# Reading a minibinder interface on a PadR regulator, swap by swap

A tyrosine stood in the middle of the binding site, on a helix it shared with two glycines and a proline. It belonged to the target, a transcription regulator PadR N-terminal domain-containing protein from Lactobacillaceae. All structures and binding effects here were computed rather than measured, and may be mistaken.

Target sequence: MKQAPLLKGALEGCVLAIISEQDFYGYQLIQQLHQSDLKSINGGTLYPLLAKLEKNGALTSYIAPSPDGPDRKYFHLTPTGFEQLTDFKKHWFDFSKQTTEILRRFTK

Starting 72-residue minibinder: GATRADRRQFRRYLREAEAEFLRAARENPGDDDALAAGFARVFNKYDPLVEGTVFEPAFHDFMLSLYRRVTQ

The predicted pose of the binder on its target:
Amino acid sequence: MKQAPLLKGALEGCVLAIISEQDFYGYQLIQQLHQSDLKSINGGTLYPLLAKLEKNGALTSYIAPSPDGPDRKYFHLTPTGFEQLTDFKKHWFDFSKQTTEILRRFTK
Amino acid sequence: GATRADRRQFRRYLREAEAEFLRAARENPGDDDALAAGFARVFNKYDPLVEGTVFEPAFHDFMLSLYRRVTQ
Repeated sequence: MKQAPLLKGALEGCVLAIISEQDFYGYQLIQQLHQSDLKSINGGTLYPLLAKLEKNGALTSYIAPSPDGPDRKYFHLTPTGFEQLTDFKKHWFDFSKQTTEILRRFTK
Repeated sequence: GATRADRRQFRRYLREAEAEFLRAARENPGDDDALAAGFARVFNKYDPLVEGTVFEPAFHDFMLSLYRRVTQ
């Protein structure tokens, strides 16, 4: 099943949404994505995305203690990132409505 | 707990992953898509070797830092 191109855009929105609820470090984000059944996503896909979002100003990062011992790099959603998340939610809900209408009309 | 030998093996994996990714970066200068693909390839090679161990979170931290260092 070919999901990569469609999921890549949606993955960005999911990552922003997860971080909007609290700051997470990379490995925790992997665990959050897997808990939402996005189990095919690993750090090879996620970490370049996190670096892009930070470079583009949607996320910032900082070093802090973790429950599992060593200090880790946590990601925080910036105001720019929140605007991107808000736009994504609107466009996704619009797109989902449009796609559902087409699928119902032409595939029964 | 992790043994001294386990920690030595883990450090070897990190050195190997770093060397492989830095080689991919040198071979694909300025090509962001190729760089991300090379990163994923190296990540997928080494992640199974540490999966389920106490080293797995540290491997993830290292690889993210490596990617940022090369791309920033």

That tyrosine, target Y47, met F39 and F43 from the binder's second helix, and H60 and L64 from its third. Each step below altered the template, meaning the best design so far, and was judged against it. Residues belong to the binder unless marked as the target's.

## Step 1: R68T

R68, on helix 3, formed a salt bridge with target E54 but also pressed against the positively charged target K73. Introducing R68T brought a large improvement in predicted binding.

Threonine only grazed target K73. Relief from charge repulsion probably outweighed the lost salt bridge, and this variant became the template.

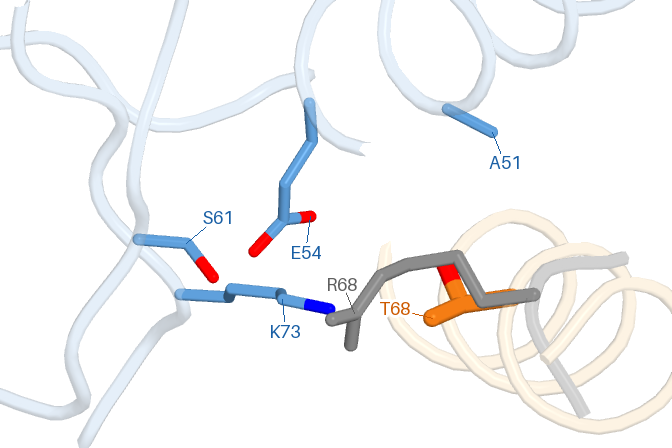
R68T beside target A51, E54, S61 and K73, with the old side chain gray, the new one orange and target residues blue. In every panel, a dashed line is a polar contact in that particular model; the text counts only contacts that most of the models share.

## Step 2: P57Q+L64Y

On helix 3, P57 rested on target Y27, and L64 on target Y47 and F75. Computationally, the binder carrying P57Q+L64Y bound less well than the template.

Q57 kept the old contact and hydrogen-bonded to target Y25 and R72. Y64 additionally reached target L50, A51 and K73 and hydrogen-bonded to target E54, while D61 stopped packing against target R72. Accommodating larger, more polar groups may have cost more than the contacts repaid, though neither swap could be blamed alone.

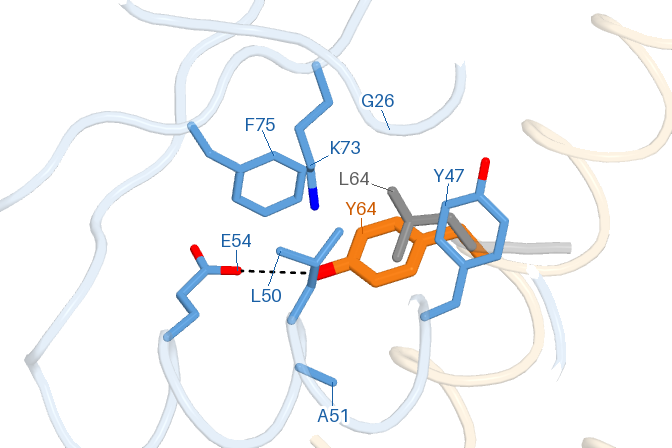
L64Y among target G26, Y47, L50, A51, E54, K73 and F75.

## Step 3: R41E

R41, on helix 2, had no lasting contact with the target. For the R41E variant, the modelled interface bound about as well as the template's.

Glutamate found no partner either, which probably explained why reversing the charge mattered so little. A tie left the template unchanged.

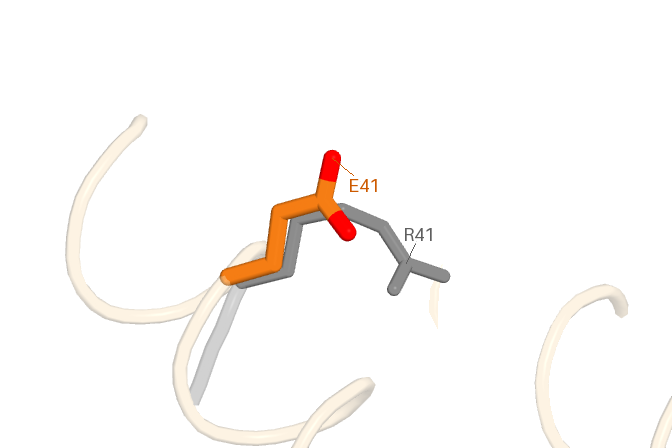
R41E, with no target residue near enough to draw.

## Step 4: H60M

H60, on helix 3, lay against target Y27 and Y47 and hydrogen-bonded to the latter. Introducing H60M produced a steep decline in predicted binding.

Methionine touched both tyrosines but lost the hydrogen bond, and E56 lost its own to target Y27. Histidine offers a flat ring with polar nitrogens, a combination that a flexible, nonpolar chain apparently could not replace.

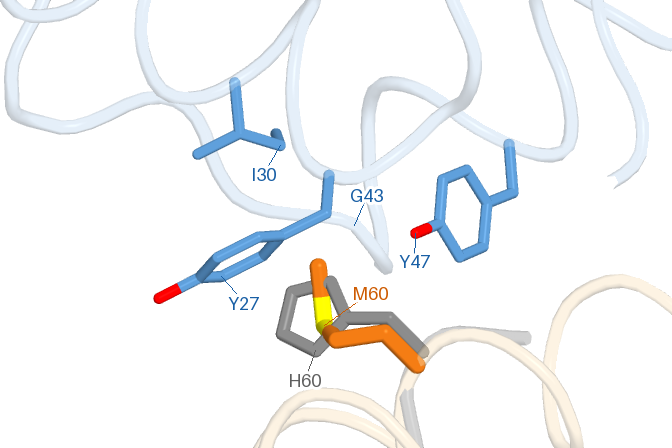
H60M with target Y27, I30, G43 and Y47.

## Step 5: A40N

A40, on helix 2, sat against target G44. Computationally, the binder carrying A40N bound comparably to the template.

Asparagine kept that contact and added hydrogen bonds to the backbone of target G44 and to target T45. Polar groups must give up water to pair with each other, so the exchange may have been roughly even.

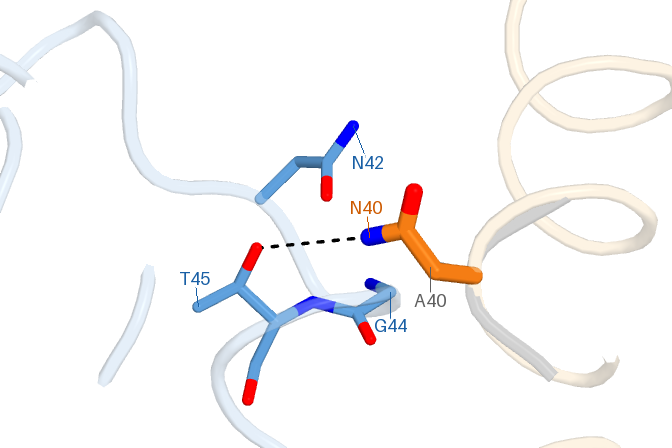
A40N near target N42, G44 and T45.

## Step 6: A36E

A36, a turn earlier on helix 2, touched target P48. For the A36E variant, predicted binding was essentially unchanged.

Glutamate touched the same proline without gaining a charged partner, and D61 no longer packed against target R72. The position seemed to have spare room but little to offer a charge.

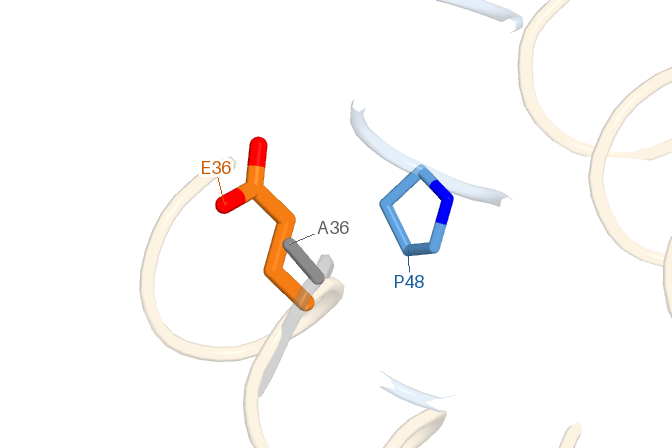
A36E beside target P48.

## Step 7: L35I+D47F

Neither L35 nor D47, both on helix 2, consistently touched the target. Introducing L35I+D47F caused a large drop in predicted binding.

The variant could not be placed reliably on the target, so contacts offered no explanation. A beta-branched residue in a helix, or an aromatic ring replacing a charge, might have disturbed the binder's own fold.

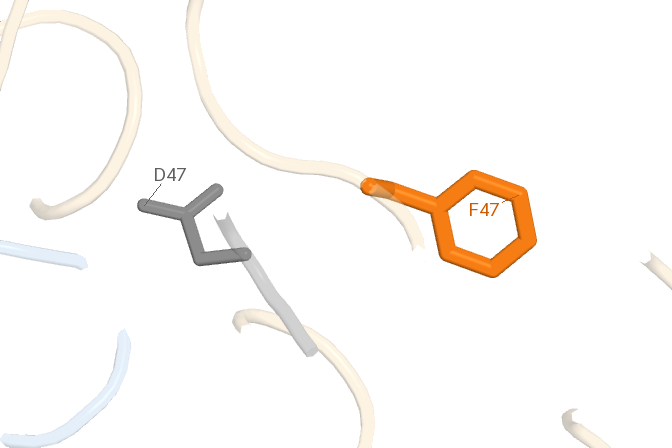
D47F, with the variant overlaid on the template's pose and no target residue near enough to draw.

## Step 8: A40Q

The template still had A40 against target G44. Computationally, the binder carrying A40Q bound on a par with it.

Glutamine preserved the packing and hydrogen-bonded to target T45. As with asparagine, the new bond probably just repaid the cost of shedding water.

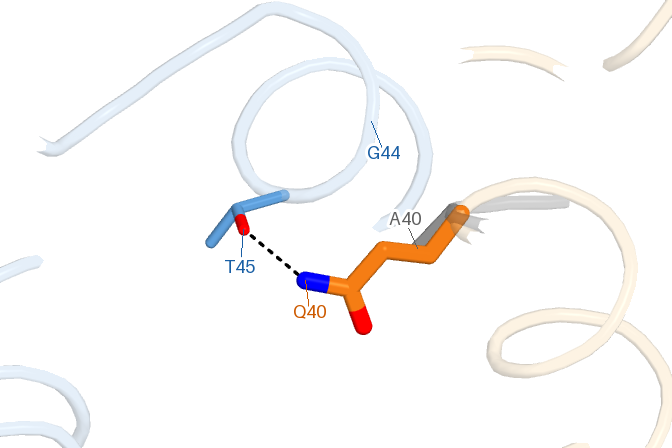
A40Q next to target G44 and T45.

## Step 9: N44D

N44, on helix 2, hydrogen-bonded to target N42. For the N44D variant, the modelled interface bound much as before.

Aspartate, similar in shape and also a hydrogen-bond acceptor, kept a bond to the same partner. Its charge appeared to matter little.

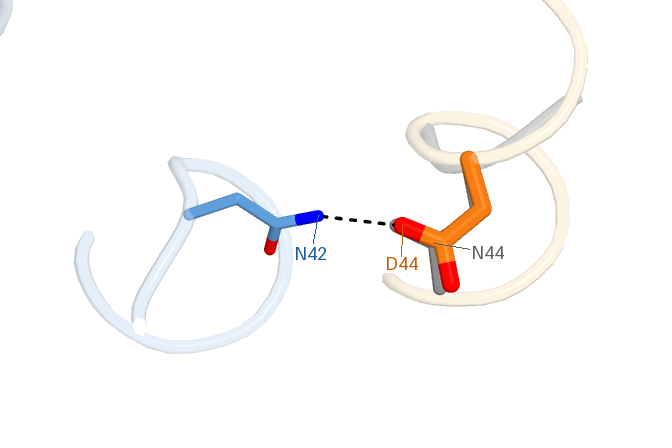
N44D facing target N42.

## Step 10: F43N+P57E

F43 covered target N42, G43, G44 and Y47, while P57 touched target Y27. Introducing F43N+P57E gave no appreciable shift in predicted binding.

N43 retained only the two target glycines. E57 packed against target Y25 and Y27, hydrogen-bonded to the former and formed a salt bridge with target R72. Elsewhere, H60 reached target I30, L64 reached target K73, and D61 shifted its packing from target R72 to target P70. Gains along helix 3 may have offset the lost ring, but neither swap was tested alone.

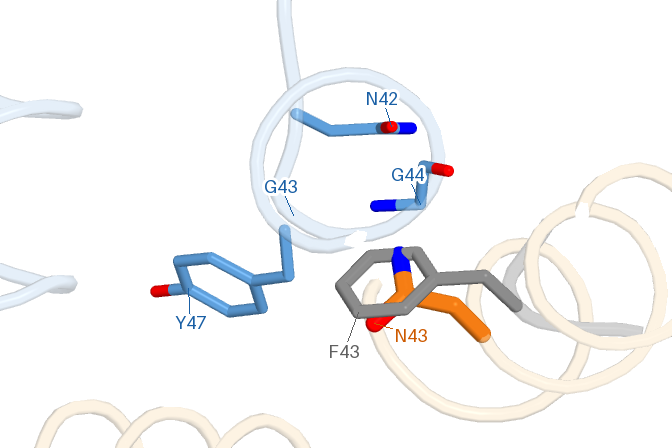
F43N against target N42, G43, G44 and Y47.

## Step 11: F43P+D61V

F43 lay across the target's glycine patch, and D61, on helix 3, packed against target R72 and formed a salt bridge with it. Computationally, the binder carrying F43P+D61V bound far less well than the template.

No trustworthy arrangement of the complex emerged. Proline tends to disrupt a helix and valine cannot form a salt bridge, so either or both could have been responsible.

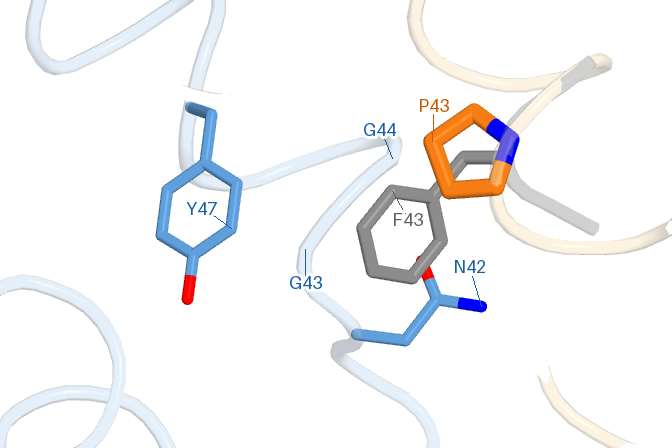
F43P, with the variant overlaid on the template's pose, near target N42, G43, G44 and Y47.

## Step 12: L64T

L64 nestled against the rings of target Y47 and F75. For the L64T variant, the interface was predicted to bind far worse.

Threonine scarcely reached target Y47 and lost target F75. It was probably too short and polar for this aromatic patch. Together with the less clear-cut tyrosine result in step 2, this suggested a preference for a medium-sized hydrophobic side chain.

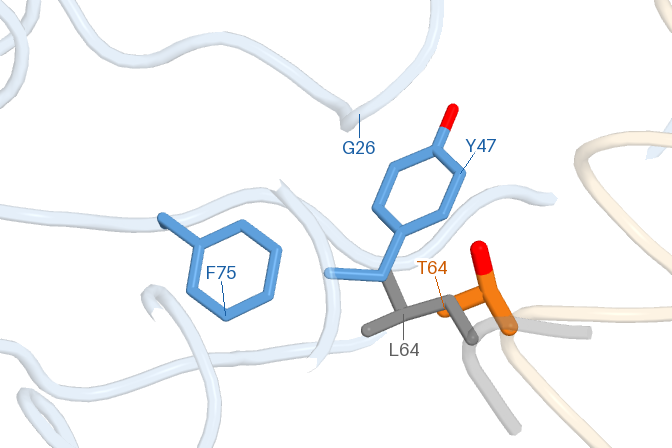
L64T with target G26, Y47 and F75.

## Step 13: F43P+D61I

In the template, F43 still covered the target's glycines and D61 still paired with target R72. Introducing F43P+D61I led to a sharp fall in predicted binding.

The binder's placement was again too uncertain to read contacts from. Steps 11 and 13 both put proline in a helix and removed the salt-bridging aspartate, so the two likely causes remained entangled.

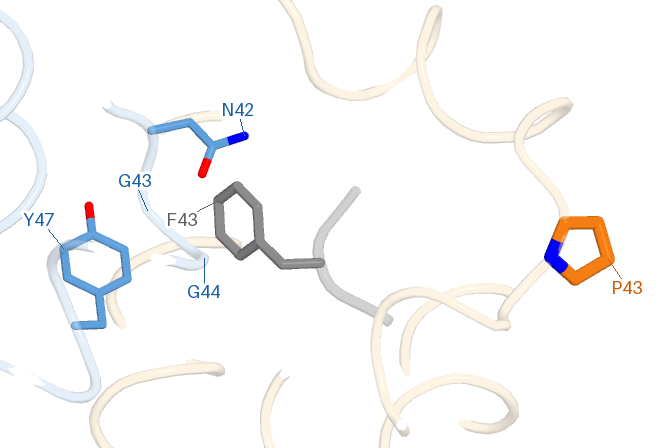
F43P beside target N42, G43, G44 and Y47, with this variant superimposed on the template's pose.

## Step 14: A40S+F43S

A40 and F43 both touched target G44, with F43 also spanning target N42, G43 and Y47. Computationally, the binder carrying A40S+F43S compared unfavorably with the template.

S40 kept its contact, but S43 traded broad packing for a hydrogen bond to the backbone of target G44. D32 gained a salt bridge with target K55, and binder D47 a hydrogen bond to target N42. Since position 40 had tolerated polar swaps, the missing ring was the likelier cause: glycines leave backbone exposed, which a flat side chain covers well.

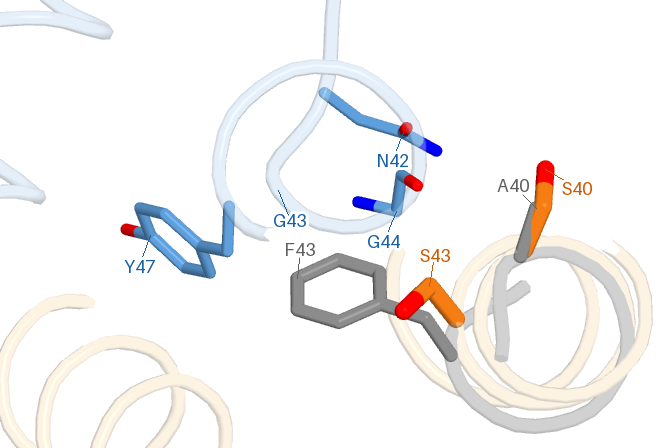
A40S+F43S over target N42, G43, G44 and Y47.

## Step 15: G1M

G1, in the loop at the binder's N-terminus, made no persistent target contact. For the G1M variant, computed binding stayed about level.

Methionine likewise engaged nothing on the target, presumably because it lay too far away.

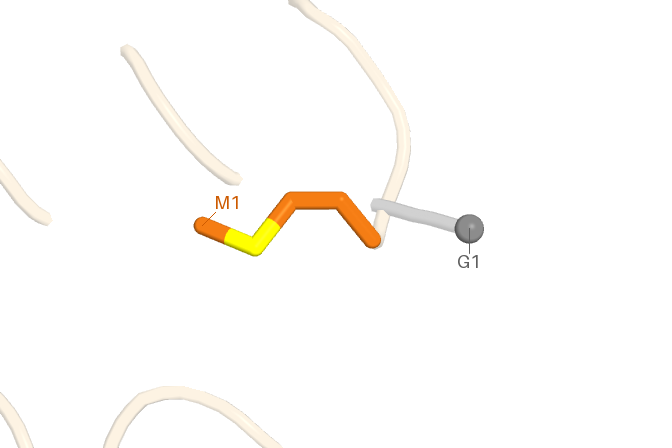
G1M, with no target residue within drawing range.

## Step 16: A2P+S65L

Neither A2, in the N-terminal loop, nor S65, on helix 3, had a regular partner on the target. Introducing A2P+S65L improved predicted binding.

P2 stayed out of the interface, whereas L65 packed against target I63, P70 and D71. D32 gained a salt bridge with target K55, H60 reached target I30, and D61 moved its packing from target R72 to target P70. E56 lost its hydrogen bond to target Y27, suggesting that bond was dispensable. Leucine's added nonpolar contact was the most plausible source of the gain, although P2 could have contributed. Both swaps joined R68T in the template.

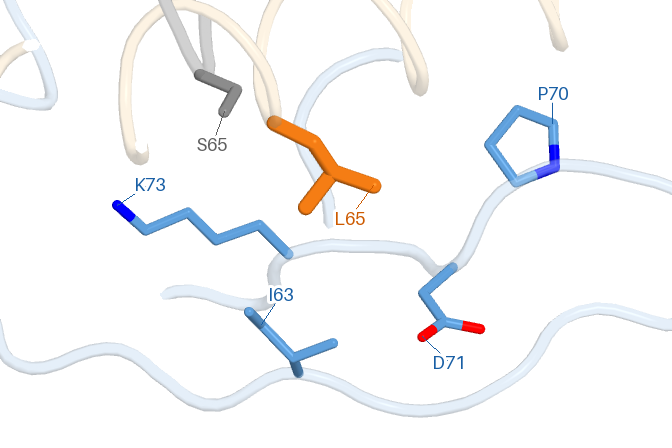
S65L among target I63, P70, D71 and K73.

## Step 17: A36M

In the updated template, A36 still rested on target P48. Computationally, the binder carrying A36M bound about as well as that template.

Methionine, like glutamate earlier, touched only this proline, so extra length apparently bought nothing. Alanine stayed.

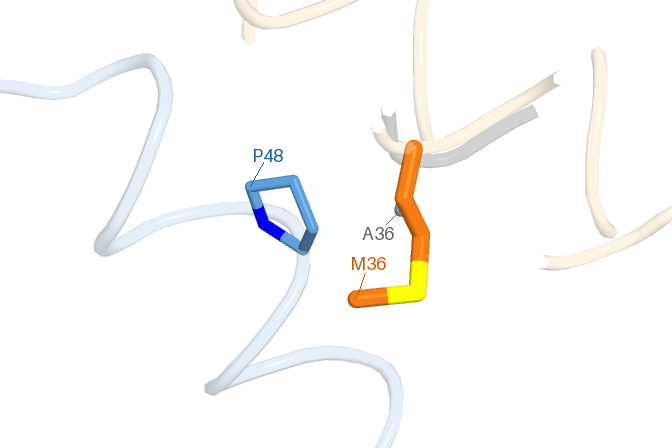
A36M alongside target P48.

## The final design: A2P+S65L+R68T

The best design in the series was the template from step 16. It had a confidently modelled interface and was predicted to bind far better than the start.

Final sequence: GPTRADRRQFRRYLREAEAEFLRAARENPGDDDALAAGFARVFNKYDPLVEGTVFEPAFHDFMLLLYTRVTQ

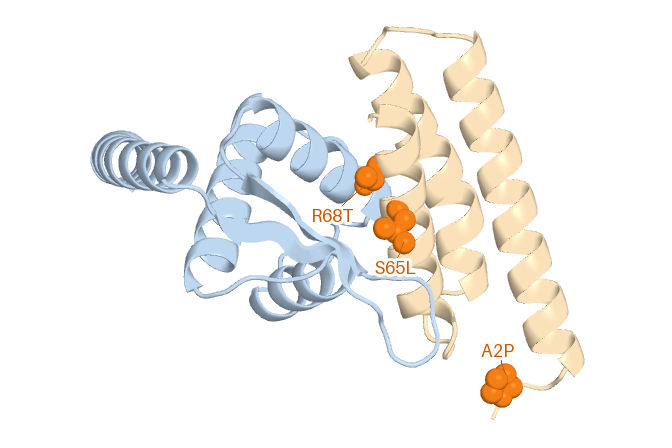
The whole final complex, with the target pale blue, the binder pale orange and the A2P, S65L and R68T side chains as orange spheres.

## What this target wanted from a binder

The predictions favored close packing around target Y47. On helix 3, that meant a hydrogen-bonding histidine at 60 and a leucine at 64, where single swaps were very costly. On helix 2, they favored an aromatic ring at 43 over the target's glycines, although asparagine was tolerated alongside P57E. F39 and Y67 also packed around target P48 but were never varied.

Farther out, the predictions favored a small, neutral residue over arginine at 68, and in the final model T68 hydrogen-bonded to target K73. Paired swaps gave more tentative support to a hydrophobic residue at 65, against target I63 and P70, and an acidic one at 61, opposite target R72. The single swaps at 1, 36, 40, 41 and 44 made little predicted difference, even when they added hydrogen bonds.

The models argued against a positive charge beside target K73, a short polar residue at 64, and methionine at 60. They also disfavored proline at 43 combined with loss of the aspartate at 61, and the pair L35I+D47F, a warning that positions outside the interface were not necessarily free to change.